# Fitting a minibinder to PaaJ

A loop tryptophan that offers the binder its backbone is the most distinctive residue of this site on PaaJ, a phenylacetate-CoA oxygenase subunit from the Terrabacteria group. The site is mostly loops, and a helical minibinder of 79 residues lies against them. All structures and outcomes here are computed predictions about the interface, not measurements.

Target sequence: MVRAAAIAAEVRDPEMPMLTLADLGVLRGVEERGRTVVVTITPTYSGCPAMATMRDDLVHRLADAGYAARVEVSLTPAWSSDWITERGRQALRDHGLSAPGPAPRRAGPIPLTLLPTARAVTCPRCGSVRTELTSEYGATACKALYRCAGCLEPFEHVKEI

Starting binder: SRITRELIRIVREFIEEYRDYFSEEDIRNIYRLLRHLSGNPSPRMIGFILNLILERVAYYSRDIYQELHVRLMEVLLNQ

Structure prediction before any mutation:
Amino acid sequence: MVRAAAIAAEVRDPEMPMLTLADLGVLRGVEERGRTVVVTITPTYSGCPAMATMRDDLVHRLADAGYAARVEVSLTPAWSSDWITERGRQALRDHGLSAPGPAPRRAGPIPLTLLPTARAVTCPRCGSVRTELTSEYGATACKALYRCAGCLEPFEHVKEI
Amino acid sequence: SRITRELIRIVREFIEEYRDYFSEEDIRNIYRLLRHLSGNPSPRMIGFILNLILERVAYYSRDIYQELHVRLMEVLLNQ
């Protein structure tokens, strides 16, 4: 049984092609009614150009399999980096990127904590936690640049949101 | 362009609505970023500027980040 969901899950993020839409958590649902399919996606905060490409790829791949596809967008709740699957996180590390930690969960000003739990960014190459931020953004605004003090390699970190 | 004017309007209204959430420095920096939208920026530059703003808003509150994200994406998707 060819499932429209399996086809939709193979589509990749055009900005991070090592990640599928399922790995990224952008793919919210696939509803199949005979030959018609409604695919629901939630965009990342990265913006519109990636969305248009993802829509086109979804429609094209599903049409190749005999489905008439329509892509719908769900904006609530907003995409979170917490939605990235463990497969997605491993794919990032396999390609030399650091996966995001837990997304911030606050309402209002951040209180001063008595026991701060600053999350260290771990080097995806060597596993060292001795890493330093070198730029708050890299090739895109959603990534930051780091350098590992352990193996001296630069790497990109996918930022929490 | 019409789209960038609408995006600028949305962000300004949002910042004034939620002014108490932000430091004065971040407000100034967001307004400075908005000036780059008033030219004729490429779609990539628009996305880059919006991402910087959204990231800063999410730092303060996930709830208001979701609200701003919805407002901006409705403009971008309804072209």
């Amino acid at each position: 049984m060819v499932r429209a969901a399996a086809i939709a899950a193979e589509v990749r993020d055009p900005e991070m092609p090592m990640l599928t839409l399922a790995d990224l958590g952008v793919l919210r649902g696939v509803e199949e009614r005979g030959r018609t399919v409604v695919v629901t996606i939630t965009p990342t905060y990265s913006g519109c150009p990636a969305m248009a490409t993802m829509r086109d790829d979804l429609v094209h791949r599903l049409a190749d399999a005999g489905y008439a596809a329509r892509v719908e967008v769900s904006l609530t709740p907003a995409w979170s980096s917490d939605w990235i699957t463990e497969r997605g996180r491993q794919a990032l590390r396999d390609h030399g990127l650091s996966a995001p930690g837990p997304a911030p969960r606050r309402a209002g000003p951040i209180p001063l904590t008595l026991l701060p739990t600053a999350r260290a960014v771990t080097c995806p190459r060597c596993g060292s936690v001795r890493t330093e931020l070198t730029s708050e953004y890299g090739a895109t605004a959603c990534k930051a640049l780091y350098r590992c003090a352990g193996c001296l390699e630069p790497f990109e970190h996918v930022k929490e949101i | 362009s019409r789209i960038t004017r609408e995006l600028i309007r949305i962000v300004r209204e949002f910042i004034e609505e939620y002014r108490d959430y932000f430091s004065e420095e971040d407000i100034r920096n967001i307004y400075r970023l908005l000036r780059h939208l008033s030219g004729n920026p490429s779609p990539r530059m628009i996305g880059f500027i919006l991402n910087l703003i959204l990231e800063r808003v999410a730092y303060y509150s996930r709830d208001i980040y979701q609200e701003l994200h919805v407002r901006l994406m409705e403009v971008l998707l309804n072209q």

Each mutant is compared with the parent sequence, meaning the best design up to that point.

## Helix 4 and the loops beside it

Q: Binder Glu74 grazes target Leu75, while Leu76 and Leu77 rest on target Cys48 and Val73. Are Glu74 to Ala, Leu76 to Lys and Leu77 to Tyr together favourable or unfavourable for predicted binding?

A: Unfavourable, so the parent sequence stays. The mutant has no reliable placement on the target. Putting a charge and a bulky ring where leucines make nonpolar contacts may be responsible.

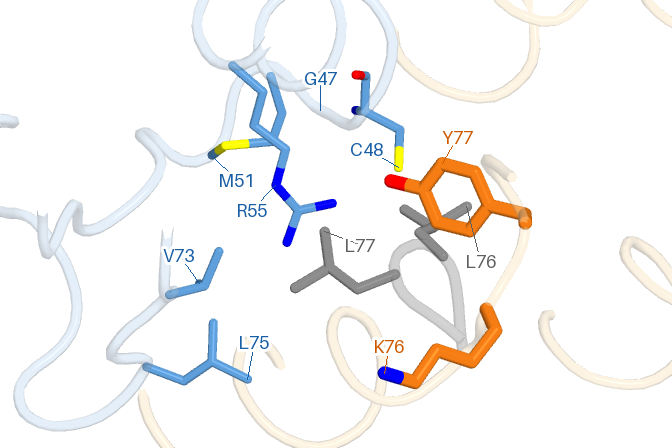
Leu77 to Tyr and Leu76 to Lys are overlaid on the parent's pose near target Cys48, Val73 and Leu75, with old side chains gray, new ones orange and target residues blue. Dashes in these pictures mark polar contacts in a single prediction; the text counts only contacts that most of the models share.

Q: Binder Gln66 lies against target Pro77 and Ala78. Will Gln66 to Arg let the binder engage the target more strongly in the model?

A: No, less strongly, and its modelled position becomes uncertain. A longer, positively charged side chain probably fits poorly against this loop.

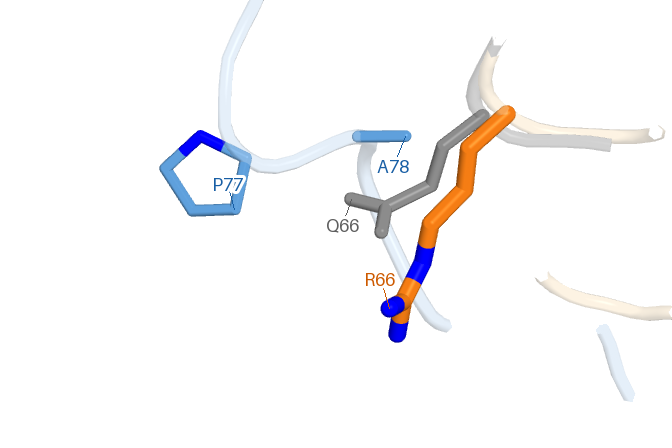
Gln66 to Arg is shown beside target Pro77 and Ala78.

Q: Binder His69 touches target Tyr45 and Ala78, and Leu76 touches target Cys48. Would His69 to Ser with Leu76 to Glu be a predicted gain or loss for binding?

A: Neither one, and the pair is not kept. Ser69 only brushes target Ala78, Glu76 hydrogen bonds to target Tyr45, and binder Arg62 loses its backbone bond to target Arg106. The new bond may offset what is lost.

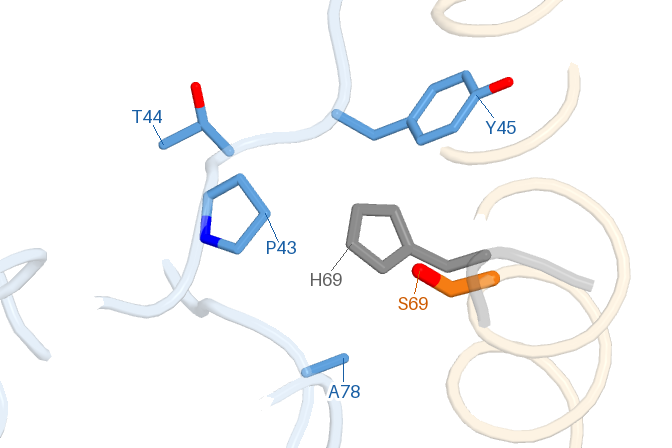
His69 to Ser is shown with target Pro43, Tyr45 and Ala78.

Q: Binder Phe48 covers target Thr140 and Ala141, Gln66 meets target Pro77 and Ala78, and Leu77 meets target Val73. Does the prediction favour Phe48 to Met, Gln66 to Trp and Leu77 to Ile?

A: No, the set is unfavourable, and no dependable complex emerges. Tryptophan may crowd the loop, although any of these substitutions could be at fault.

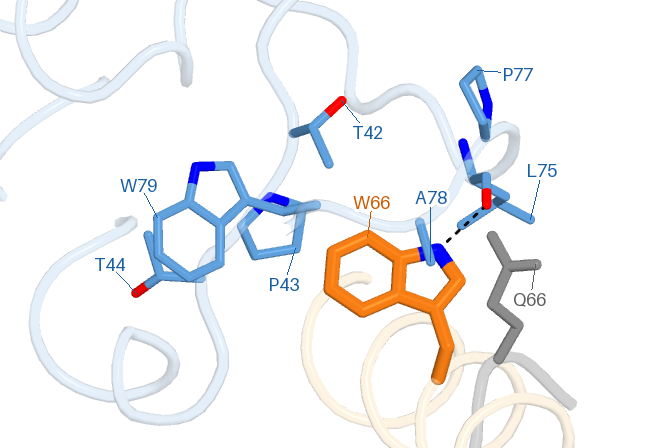
Gln66 to Trp is shown near target Pro77, Ala78 and Trp79.

## Helix 3 and the start of helix 4

Q: Binder Asn51, in helix 3, contacts target Tyr45 and Ser46 and hydrogen bonds to the serine's backbone. Gln66 rests on target Pro77 and Ala78. Will Asn51 to Phe with Gln66 to Glu strengthen predicted engagement?

A: Yes, and this mutant becomes the parent sequence. Phe51 nestles among target Tyr45, Ala141, Cys142 and Lys159, Glu66 keeps target Ala78, and binder Tyr59 now reaches target Pro104. Burying a ring plausibly repays the lost hydrogen bond, but neither substitution is tested alone.

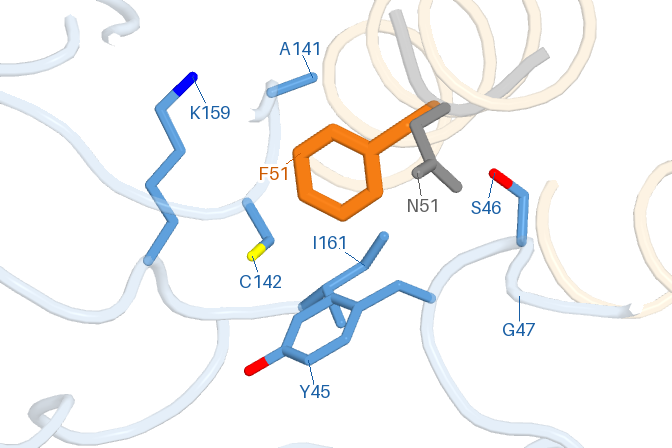
Asn51 to Phe is shown among target Tyr45, Ser46, Ala141, Cys142 and Lys159.

Q: Binder Tyr21 lies on target Gly108 and Pro109, Arg44 skims target Glu15, Ala139 and Thr140, and Phe51 occupies the patch by target Tyr45. Would Tyr21 to Glu, Arg44 to Tyr and Phe51 to Leu be a gain or a loss?

A: A large predicted loss, with no trustworthy binding position. Removing aromatic packing at positions 21 and 51 is a likely cause, though the added tyrosine may contribute.

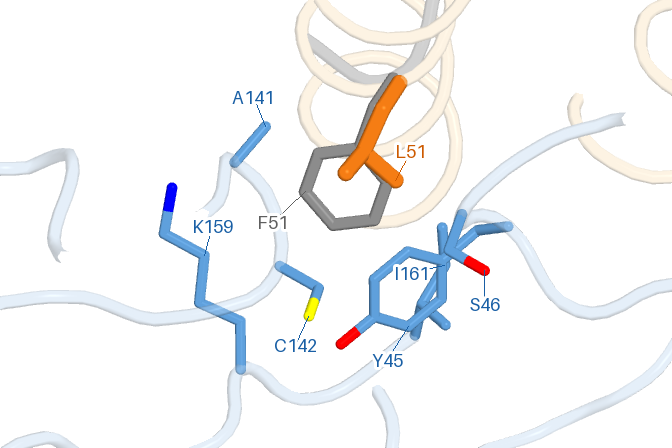
Phe51 to Leu is shown with target Tyr45, Ala141, Cys142 and Lys159.

Q: Binder Arg62, at the start of helix 4, hydrogen bonds to the backbone of target Ala78, Trp79 and Ile161. It also touches target Ser80 and pairs backbone to backbone with target Arg106. Is Arg62 to Gln favourable or unfavourable?

A: Strongly unfavourable in the prediction, which no longer places the binder with confidence. Arginine's long side chain ends in a charged group that can donate hydrogen bonds in several directions. The shorter, neutral glutamine probably cannot bridge the same target segments.

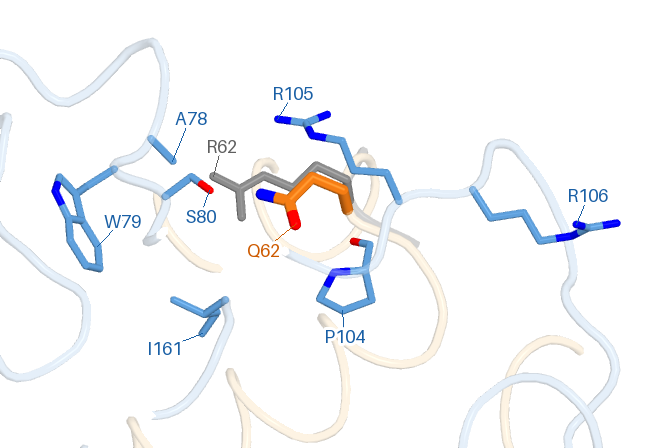
Arg62 to Gln is shown with target Ala78, Trp79, Arg106 and Ile161.

Q: Binder Tyr21 covers target Gly108 and Pro109, Gly47 has no lasting contact, and Arg62 holds the backbone around target Trp79. Will Tyr21 to Met, Gly47 to Glu and Arg62 to Leu give stronger modelled engagement?

A: No, it is predicted to be far weaker, and the arrangement of the complex is unclear. Leucine's side chain cannot form hydrogen bonds, which may be enough to explain the result.

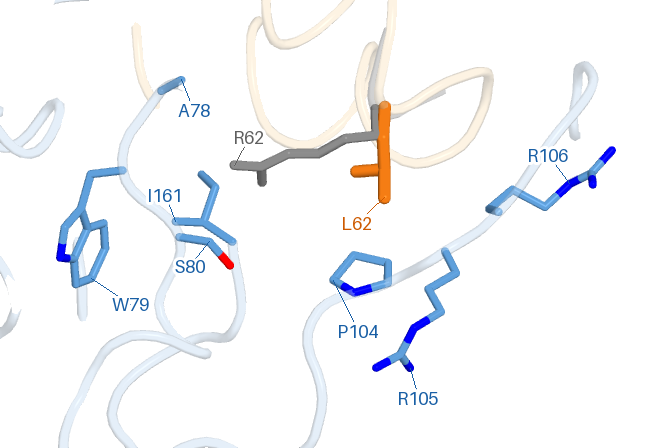
Arg62 to Leu is shown near target Ala78, Trp79 and Ile161.

Q: Binder Tyr65 sits against target Ala78 and Ile161 and bonds to the backbone of target Trp79. Met73 contacts target Pro43 and Leu75. Would Tyr65 to Lys with Met73 to Gln be a gain or a loss?

A: A large computed loss, leaving no settled pose. Both substitutions put more polar groups against nonpolar target side chains, which likely spoils the packing of helix 4.

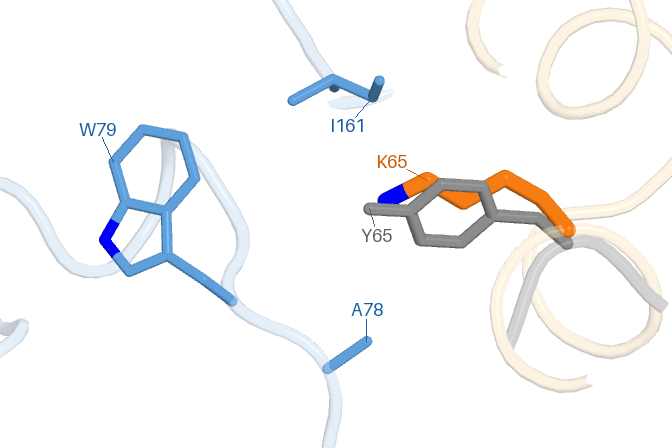
Tyr65 to Lys is overlaid on the parent's pose beside target Ala78, Trp79 and Ile161.

Q: Binder Glu55 forms a salt bridge with target Lys159, Arg62 bonds to the backbone around target Trp79, and Asp63 brushes target Arg106 and Ala107. Are Glu55 to Pro, Arg62 to Met and Asp63 to Gly favourable or unfavourable?

A: Very unfavourable for predicted binding, and the new contacts cannot be read reliably. These side chains can supply neither the salt bridge nor arginine's hydrogen bonds. Proline and glycine may also destabilize their helices.

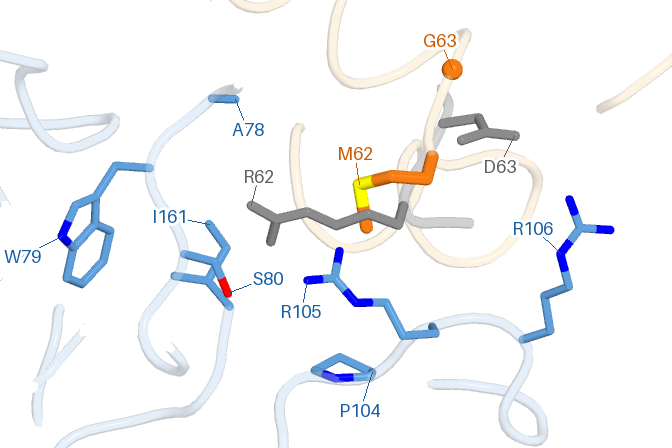
Arg62 to Met and Asp63 to Gly are shown with target Trp79, Arg106 and Ile161.

Q: Binder Leu52 leans on target Tyr137 and Ala141, and Glu66 on target Ala78. Will Leu52 to Ala with Glu66 to Ser tighten predicted binding?

A: No, it is expected to weaken. Ala52 retains only target Tyr137, and Ser66 hardly reaches target Ala78. Binder Arg62 loses its bond to target Ala78 and its contact with target Ser80, while binder Glu55 comes near the like charge of target Glu136. The smaller side chains seem to loosen the surrounding fit.

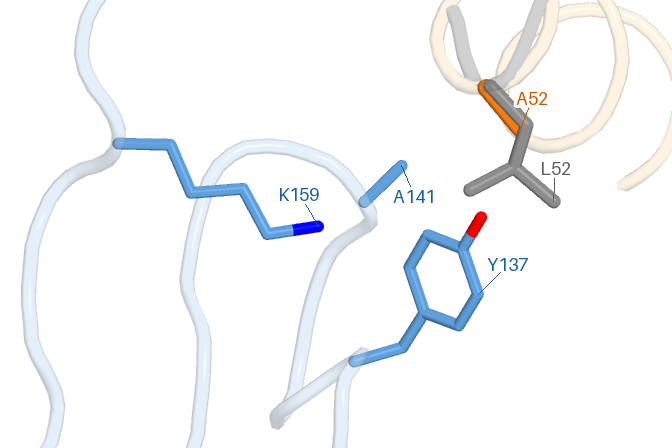
Leu52 to Ala is shown with target Tyr137, Ala141 and Lys159.

## The face of helix 4 and the supporting helices

Q: Binder His36, in helix 2, makes no steady contact, Tyr59 touches target Pro104, and Met73 lies on target Pro43 and Leu75. Would His36 to Phe, Tyr59 to Ile and Met73 to Phe be a gain or a loss?

A: A predicted gain, and all three enter the parent sequence. Phe73 keeps methionine's partners and adds target Gly47. Ile59 only grazes target Pro104 and Arg106, and Phe36 stays out of contact. Broader packing by the ring at 73 is a plausible reason, but its share is not isolated.

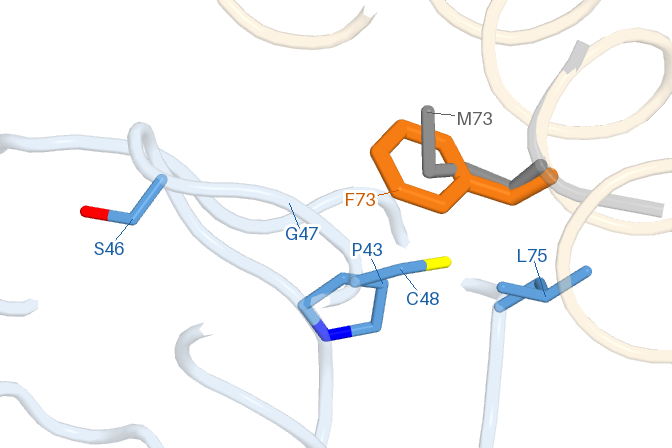
Met73 to Phe is shown with target Pro43, Gly47, Cys48 and Leu75.

Q: Binder Leu33, in helix 2, has no regular partner on the target. Is Leu33 to Lys favourable or unfavourable for predicted binding?

A: Favourable, and it is carried forward. Lys33 has no such partner either, and binder Tyr65 loses its hydrogen bond to target Trp79. The contacts do not explain this improvement.

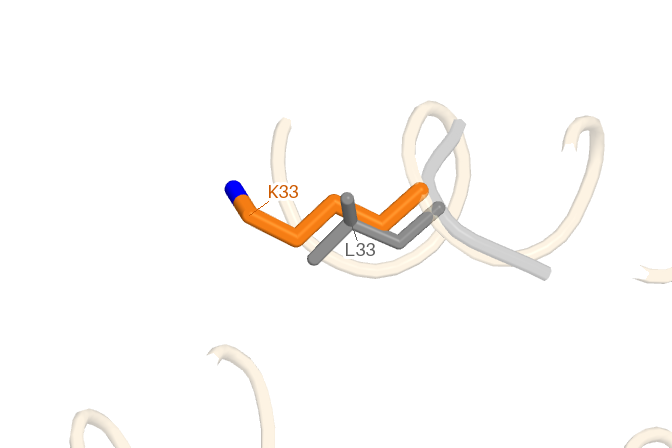
Leu33 to Lys is shown with no target residue near enough to draw.

Q: Binder Ile3 has no stable target contact, Leu54 skims target Ile161, and Glu74 skims target Leu75. Will Ile3 to Arg, Leu54 to Phe and Glu74 to Arg let the modelled binder engage more strongly?

A: Yes, more strongly by prediction, making this the parent sequence. The new residues touch the target as little as the old ones. Elsewhere, binder His69 gains target Pro43 and binder Phe73 gains target Cys48, while binder Leu77 loses target Leu75. The benefit may be indirect, through a resettling of helix 4.

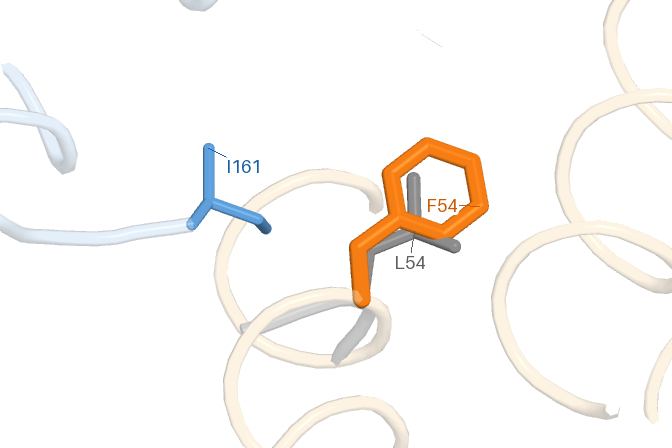
Leu54 to Phe is shown beside target Ile161.

Q: Binder Arg62 bonds to the backbone of target Ala78, Trp79, Arg106 and Ile161, close to the like charge of target Arg105. Binder Val70 rests on target Leu75. Would Arg62 to Lys with Val70 to Ala be a gain or a loss?

A: A large loss in predicted binding. Lys62 merely brushes target Arg106, and Ala70 scarcely reaches target Leu75. Binder His69 and Phe73 lose their newly gained contacts, although Tyr65 recovers its bond to target Trp79. Positive charge alone apparently cannot replace arginine's geometry, though trimming Val70 may also cost something.

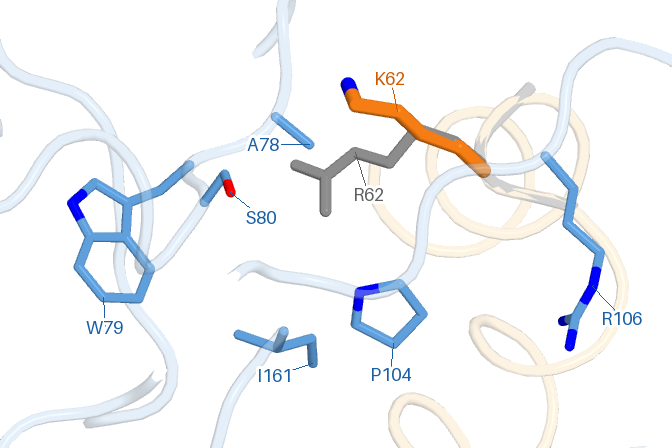
Arg62 to Lys is shown with target Ala78, Trp79, Arg106 and Ile161.

Q: Binder Leu77 reaches Val73 on a target strand. Is Leu77 to Val favourable or unfavourable?

A: Unfavourable in the model, so leucine stays. Val77 loses that contact and only grazes target Cys48. Valine is also nonpolar but is probably too short to span the gap.

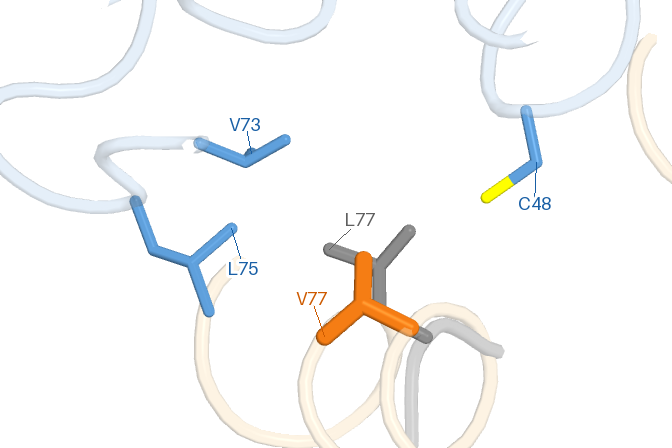
Leu77 to Val is shown with target Cys48, Val73 and Leu75.

## The whole interface

The best design is the mutant that adds Arg3, Phe54 and Arg74 to the inherited Lys33, Phe36, Phe51, Ile59, Glu66 and Phe73. It is predicted to be far better than the start, and its interface is modelled with confidence.

Final binder: SRRTRELIRIVREFIEEYRDYFSEEDIRNIYRKLRFLSGNPSPRMIGFILFLIFERVAIYSRDIYEELHVRLFRVLLNQ

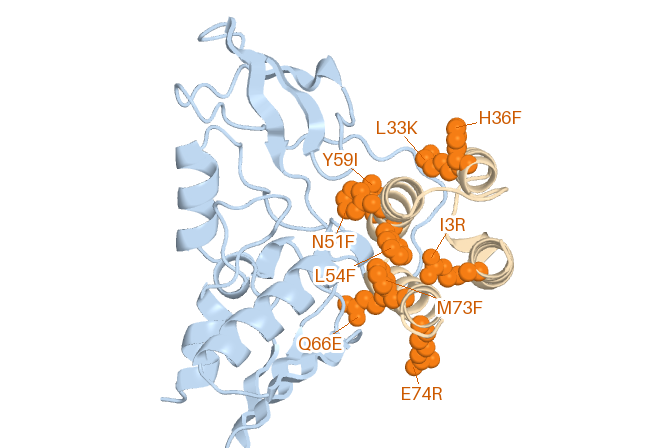
The final complex is shown with the target pale blue, the binder pale orange and side chains that differ from the start as orange spheres.

The predictions most clearly favour arginine at binder position 62, bonding to the backbone of target Ala78, Trp79 and Ile161. They also favour designs with aromatic rings at 51, between target Tyr45 and Cys142, and at 73, over target Pro43 and Leu75, although both arrive alongside other substitutions. Leucine at 77 supplies the reach to target Val73.

With less direct evidence, they support keeping the binder's aromatic Tyr21, Phe48 and Tyr65, its nonpolar Leu52 and Val70, and Glu55 opposite target Lys159. They argue against replacing Arg62, even with lysine, placing arginine or tryptophan at 66, shrinking the nonpolar contact residues, or putting lysine at 65 together with glutamine at 73.